The site on Type II transport protein GspH from Acinetobacter stercoris posed a mixed chemical problem. It consisted mostly of loops, with exposed hydrophobic side chains among amides and charges of both signs. A binder had to cover the greasy parts without leaving the polar groups stripped of water and unpartnered.

Target sequence: MYRQEMNKIYQTIKHDIVFAKINALSQHQNIIICPSENFLICENNYWHKGMLIFVDKNMNKERDSTEKILLSSKTNLKYGTLIWKGFGNDQVLRFRSDNGLPLDSNGTFHYSAKDPDYSLNIYVSRMAQTRFEKTGK

Starting binder, a nanobody: QVQLAESGGGLVQPGGSLRLSCSASGGIRRVKVMGWYRQAPGKQRELVASIAVDDPTETNYADSVKGRFTISRDNVEKRVYLEMNNLKPEDTAVYYCNAKRGFTQYWGQGTQVTVSS

Predicted structure:
Amino acid sequence: MYRQEMNKIYQTIKHDIVFAKINALSQHQNIIICPSENFLICENNYWHKGMLIFVDKNMNKERDSTEKILLSSKTNLKYGTLIWKGFGNDQVLRFRSDNGLPLDSNGTFHYSAKDPDYSLNIYVSRMAQTRFEKTGK
Amino acid sequence: QVQLAESGGGLVQPGGSLRLSCSASGGIRRVKVMGWYRQAPGKQRELVASIAVDDPTETNYADSVKGRFTISRDNVEKRVYLEMNNLKPEDTAVYYCNAKRGFTQYWGQGTQVTVSS
Repeated sequence: MYRQEMNKIYQTIKHDIVFAKINALSQHQNIIICPSENFLICENNYWHKGMLIFVDKNMNKERDSTEKILLSSKTNLKYGTLIWKGFGNDQVLRFRSDNGLPLDSNGTFHYSAKDPDYSLNIYVSRMAQTRFEKTGK
Repeated sequence: QVQLAESGGGLVQPGGSLRLSCSASGGIRRVKVMGWYRQAPGKQRELVASIAVDDPTETNYADSVKGRFTISRDNVEKRVYLEMNNLKPEDTAVYYCNAKRGFTQYWGQGTQVTVSS
């Protein structure tokens, strides 16, 4: 259902942003959210399949087996696509170890449904707050 | 350049088993993930299973194959295996080995798996 997927993707993104912020603070580590289908490494342009959330110990924004996976969120979108437009064209969101905030990773998820009435922009602020705006009618 | 060669495909009855093998050669340093994809006629290629090169206990499976398929690898010879058990007609596809190095991925030629009475 178009409406159900539209609502689910917003709630999933909101949840994962909060999860990353909390874990960046509690772990005192940089936390990365990135797209992935394989859930082992980041895979550009795979936001519609899933999101991988992990500890980025060496500040390279890439995952290896020494960097703990905290959460794997399946998106498996059936009715639309999802792209991230953030600062610097990175396909990662980094939550800082010192404050839990994505100060250099604010931006917008664009959910584009096949029926454009169910398309969203999902804004992520520098303070890790989310809000959405329907872009269809 | 990473070169991949698959083997082990074939025809099997429902409930049967097959073992696919993939050998990797060439510039295989910095390959981080290997895996198996499949493509049935008229469908998009889909991920079946993935394994981390630097930690073979880190694996991932498509929901449709969990509990039936097992991915593993041989560190010494850079081989990846897919043990396929309790095969179903919907598992019929060309199976492709895949390797990911940085932002580049490499594909094998594919091996046909057919599950039919």

The structures were computed, and every effect on binding came from a model's assessment of the predicted interface, not from measurement. Numbering runs sequentially along each chain.

Initially, binder V33 rested on target L40 and I41, while framework residues L47 and N60 met target N38. Binder K32, E58, D63 and K100 formed salt bridges with target E62, R63, K74 and E43, respectively. Each round mutated the template, the best binder so far.

## Round 1: I51V+E58V+F103S

This variant had lower predicted affinity than the template. In CDR2, V58 gave up the salt bridge to target R63, while V51, like the isoleucine, only grazed target L40. In CDR3, S103 lost the packing against target N44. Either loss could have outweighed binder D54's new contact with target S65.

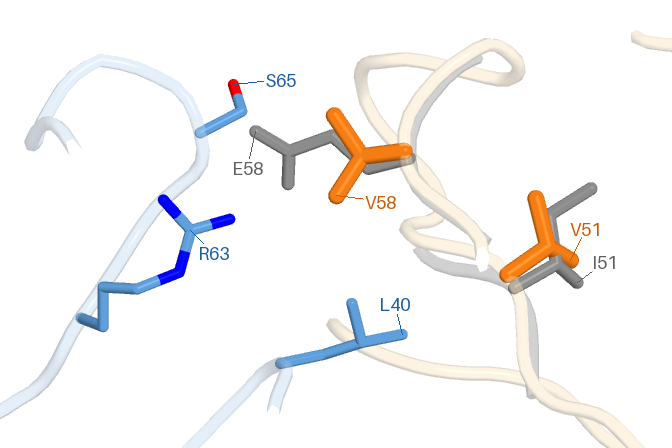
E58V and I51V near target L40, R63 and S65, with old side chains gray, new ones orange and target residues blue. Only one of the repeated predictions is pictured each time, with dashes for its possible hydrogen bonds; the text goes by what most predictions agree on, which may be fewer bonds.

## Round 2: S50R+I51D+T59S

Under these CDR2 mutations, predicted binding was far worse, and the model could not place the binder reliably. All three original residues had lightly touched target L40. Two new charges near a leucine may have been costly, though no contacts could confirm this.

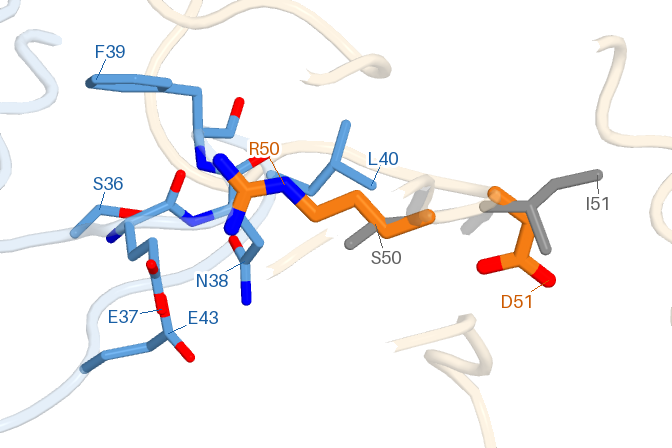
S50R and I51D laid onto the template's pose, near target N38 and L40.

## Round 3: K32G+D54P

The model estimated that K32G+D54P diminished binding. Glycine removed CDR1's salt bridge to target E62, and proline in CDR2 only brushed target S65. The lost charge pair or altered loop flexibility could have been responsible.

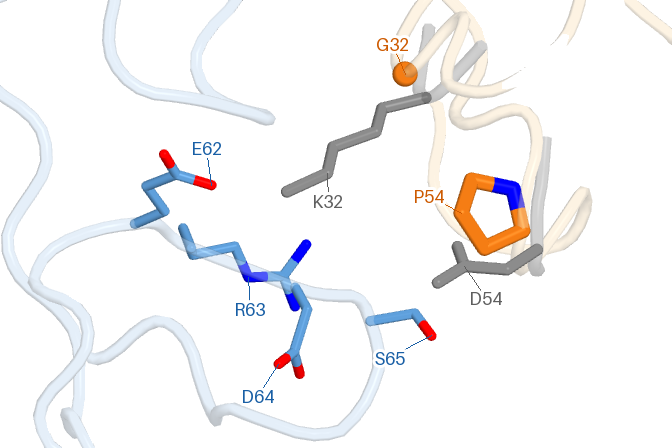
K32G and D54P beside target E62, R63, D64 and S65.

## Round 4: D54R

When D54R was introduced, predicted binding held about steady, and the template stayed. Aspartate had skimmed target D64 and S65; arginine skimmed only S65. Reversing the charge created no salt bridge, suggesting that charge alone mattered little here.

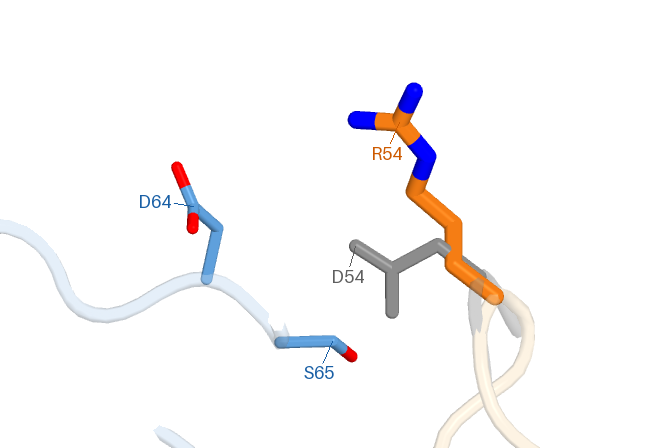
D54R near target D64 and S65.

## Round 5: I51V+A52D

Given I51V+A52D, the model expected weaker binding. Binder A52 had hardly reached target L40, and D52 gained a salt bridge to target R63. However, binder N60 lost its hydrogen bond to the target's N38 backbone, while V51 stayed marginal. Placing a carboxylate near a leucine may also have offset the new pairing.

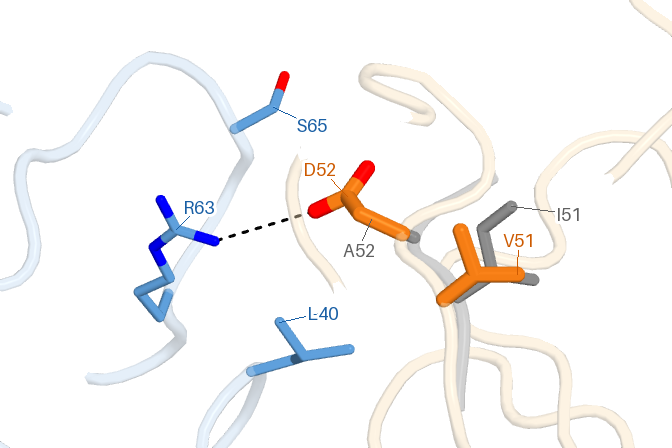
A52D and I51V with target L40, R63 and S65.

## Round 6: D55N

D55N had essentially no effect on predicted binding and was not kept. Both side chains at this CDR2 position merely grazed target S65, so the charge probably contributed little.

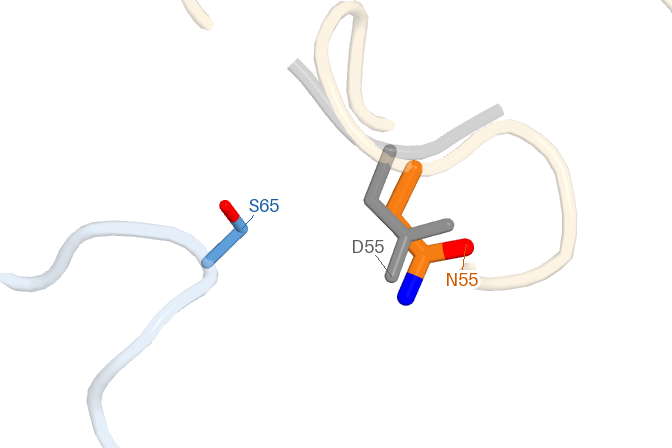
D55N beside target S65.

## Round 7: V33Y+D54L

This variant showed a large drop in predicted affinity and had no trustworthy pose. In CDR1, V33 had fitted against target L40 and I41, where tyrosine may have been too bulky. L54 also put a hydrophobic group near target D64 and S65, so the cause remained uncertain.

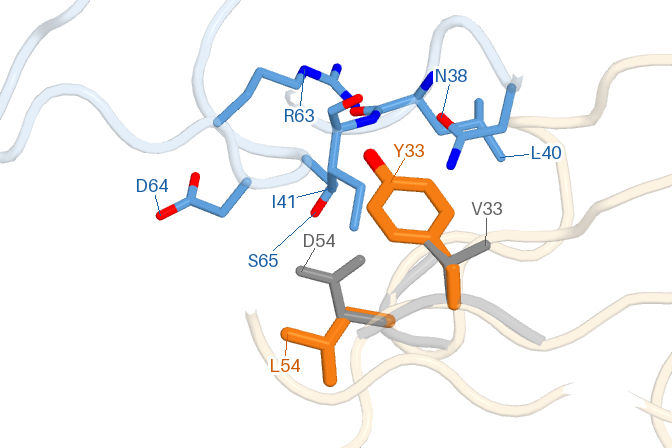
V33Y and D54L laid onto the template's pose, near target L40, I41, D64 and S65.

## Round 8: V33W+E58D

Under V33W+E58D, modelled binding was much worse, again without a dependable pose. A second failure with an aromatic at binder position 33 suggested limited room against target L40 and I41. Yet shortening binder E58 could also have broken its salt bridge to target R63.

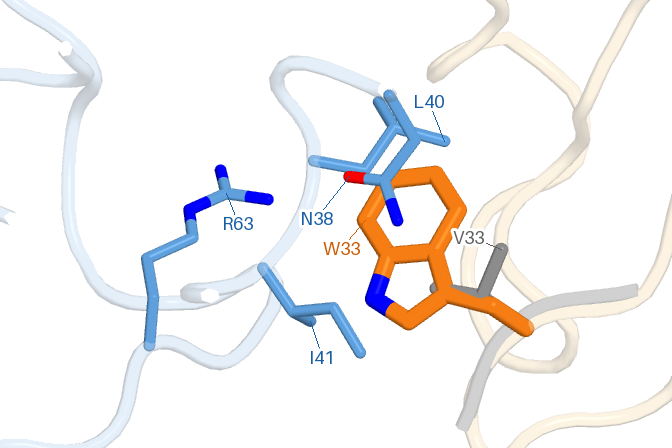
V33W laid onto the template's pose, near target N38, L40, I41 and R63.

## Round 9: D54E+T59V+K100Y

The model estimated that this trio boosted binding, and it became the template. The longer E54 hydrogen-bonded to target S65's side chain and backbone, despite approaching the like-charged target D64. In CDR3, Y100 surrendered lysine's salt bridge to target E43 but still packed against it and I41, a surface plausibly suited to a ring. V59 remained peripheral.

Elsewhere, binder V33 and S50 gained contacts with target N38, and binder Y37 with target E37. No single mutation could be credited.

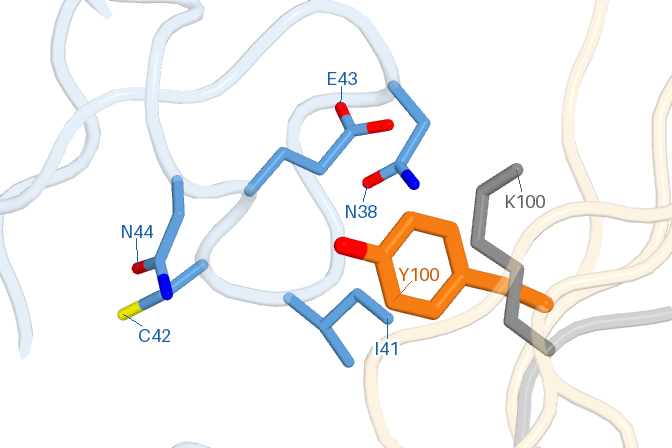
K100Y among target N38, I41, C42, E43 and N44.

## Round 10: A52P+V59T

When these mutations entered the template, predicted binding declined sharply. P52 packed against target L40, which alanine had only brushed, while T59 lost its faint contact there. Binder F103 reached target E62, but binder V33 and E58 lost their packing on target N38 and S65, respectively. Proline may have distorted CDR2.

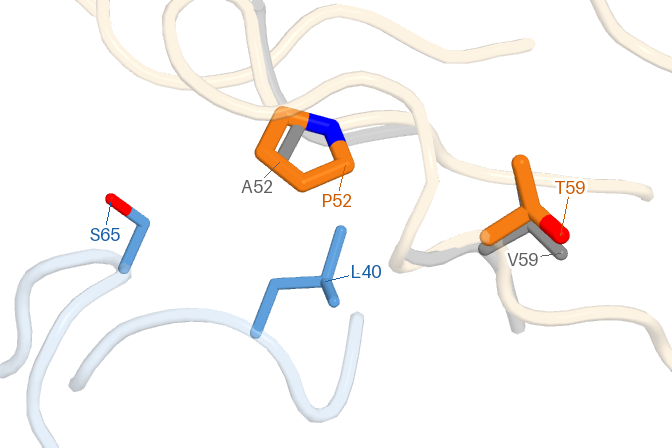
A52P and V59T near target L40 and S65.

## Round 11: Q105N

Given Q105N, the model expected roughly unaltered binding, so Q105 stayed. The shorter CDR3 amide kept the hydrogen bond to target Y46 and added one to target E43, while binder S50 and N60 settled against target L40. Extra contacts thus brought no evident gain.

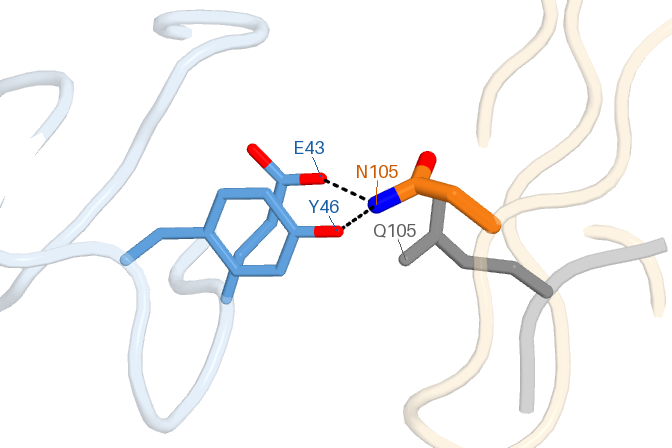
Q105N with target E43 and Y46.

## Round 12: F103Q

F103Q improved predicted binding and was carried forward. In the template, phenylalanine had only glanced off target N44 and E62. Glutamine packed against N44 and hydrogen-bonded to the backbone of target C42 and N44. This lone mutation suggested that the loop favored a polar group long enough to reach its main chain, which the serine of round 1 had not done.

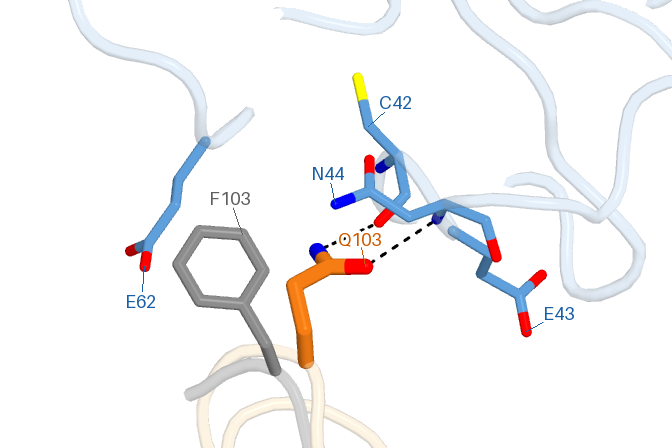
F103Q beside target C42, E43, N44 and E62.

## Round 13: S50G+E58R+Q103E

This variant had far lower predicted affinity than the template. G50 lost serine's hydrogen bond to the target's N38 backbone. R58 could not pair with target R63 and lay against target I69 instead. E103 still bonded to target N44 but lost the backbone bonds, perhaps because a carboxylate cannot donate them. Binder Q105 also released target Y46.

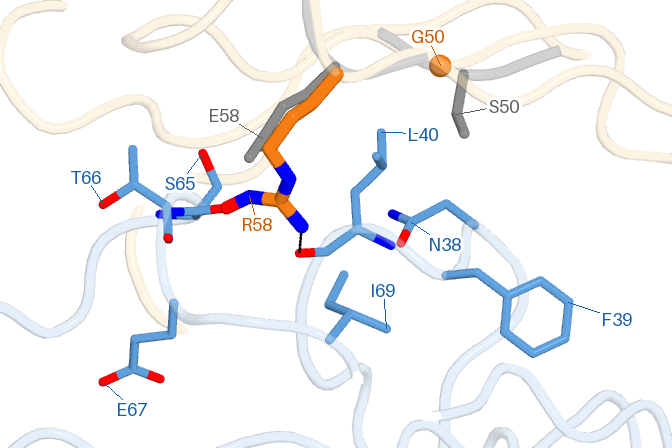
E58R and S50G with target N38, L40, S65 and I69.

## Round 14: S50T+A52F

Under S50T+A52F, predicted binding was better, and the pair joined the template. Where alanine had scarcely met target L40, F52 spanned target L40, I41, R63, D64 and S65. T50 stayed against target N38 without serine's hydrogen bond. Binder E54 gained packing on target D64, while binder E58 left target S65. The ring's broad coverage was the likeliest explanation, although it was not tested alone.

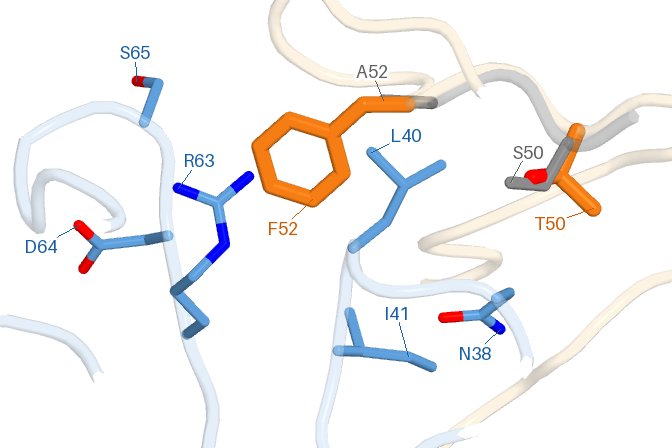
A52F and S50T with target N38, L40, I41, R63, D64 and S65.

## Round 15: F52Y+Y100V

The model estimated that F52Y+Y100V greatly diminished binding. Y52 packed only on target I41 and S65, perhaps displaced by its hydroxyl. The small V100 lost tyrosine's packing on target I41 and E43 and its hydrogen bond to E43. Binder K32 also lost a hydrogen bond to the target's R63 backbone. New contacts around target E37 and N38 did not compensate.

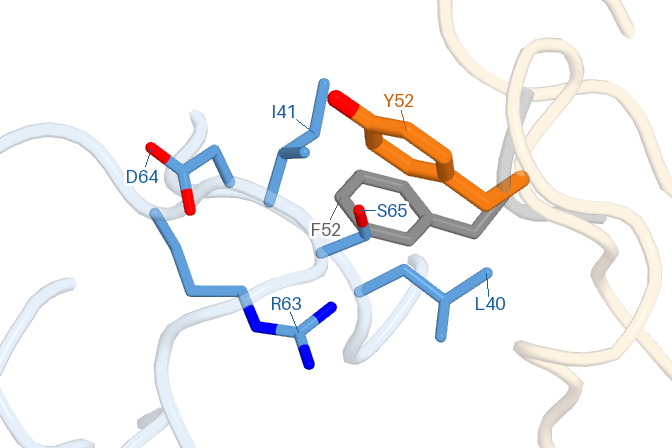
F52Y with target L40, I41, R63, D64 and S65.

## Round 16: K32Y+F52Q+E54N

When this trio was introduced, predicted binding fell steeply. Y32 and N54 lost the backbone hydrogen bonds to target R63 and S65, respectively, and binder Q105 let go of target Y46. The polar Q52 packed only on target S65, leaving the hydrophobic pair, a plausible part of the cost.

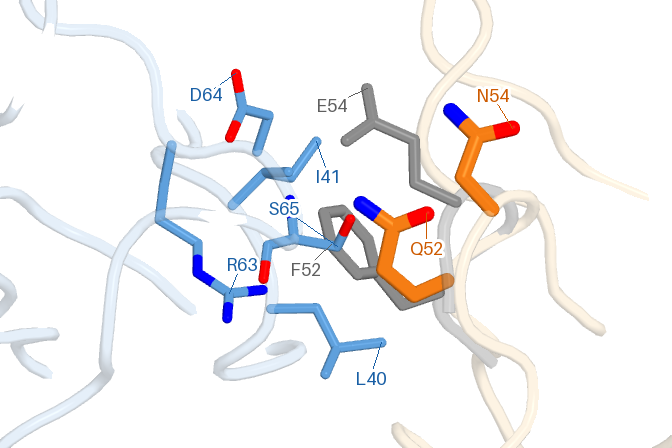
F52Q and E54N near target L40, I41, R63, D64 and S65.

## Round 17: F52L+E58L

Given F52L+E58L, the model expected diminished binding. Both leucines packed only on target S65, sacrificing the ring's coverage and the salt bridge to target R63. Binder K32 switched from the target's R63 backbone to its E62. Hydrophobicity alone seemed insufficient at position 52.

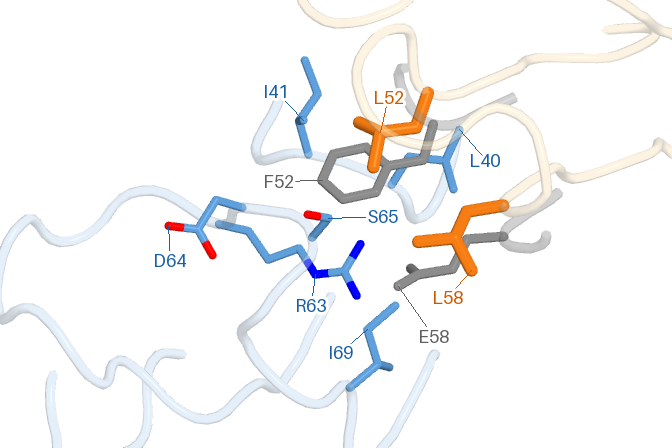
F52L and E58L near target L40, I41, R63 and S65.

## What the predictions favored

The best design came from round 14 and carried S50T+A52F+D54E+T59V+K100Y+F103Q. Its interface was confidently modelled, and its predicted binding far exceeded that of the start.

Final binder: QVQLAESGGGLVQPGGSLRLSCSASGGIRRVKVMGWYRQAPGKQRELVATIFVEDPTEVNYADSVKGRFTISRDNVEKRVYLEMNNLKPEDTAVYYCNAYRGQTQYWGQGTQVTVSS

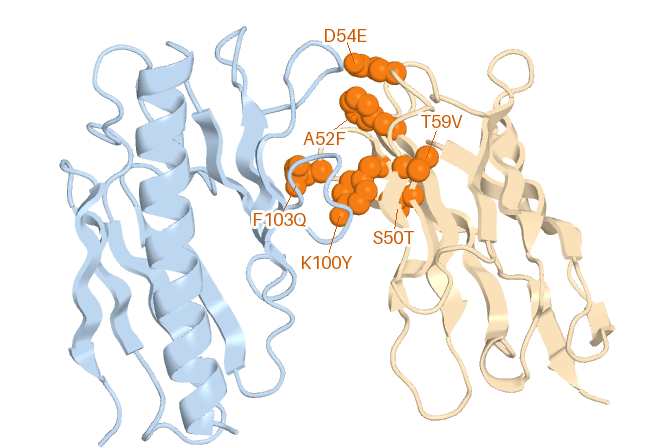
The final complex, with the target pale blue, the binder pale orange and mutated side chains as orange spheres.

The predictions favored covering target L40 and I41 with a compact valine at binder position 33 and a phenylalanine at 52, with tyrosine at 100 bridging target I41 and E43. Around that center, they favored polar side chains that reached the target's backbone: binder K32 to R63, E54 to S65, N60 to N38 and Q103 to C42 and N44. Binder E58 and D63 retained salt bridges to target R63 and K74, binder L47 and T50 rested on target N38, and a neutral amide at 105 met target Y46.

Among these choices, only Q103's benefit was isolated, so the cautions came from combined mutations. The predictions argued against aromatics at binder position 33, new charges at 50 and 51, replacing E58, and exchanging F52 even for tyrosine or leucine.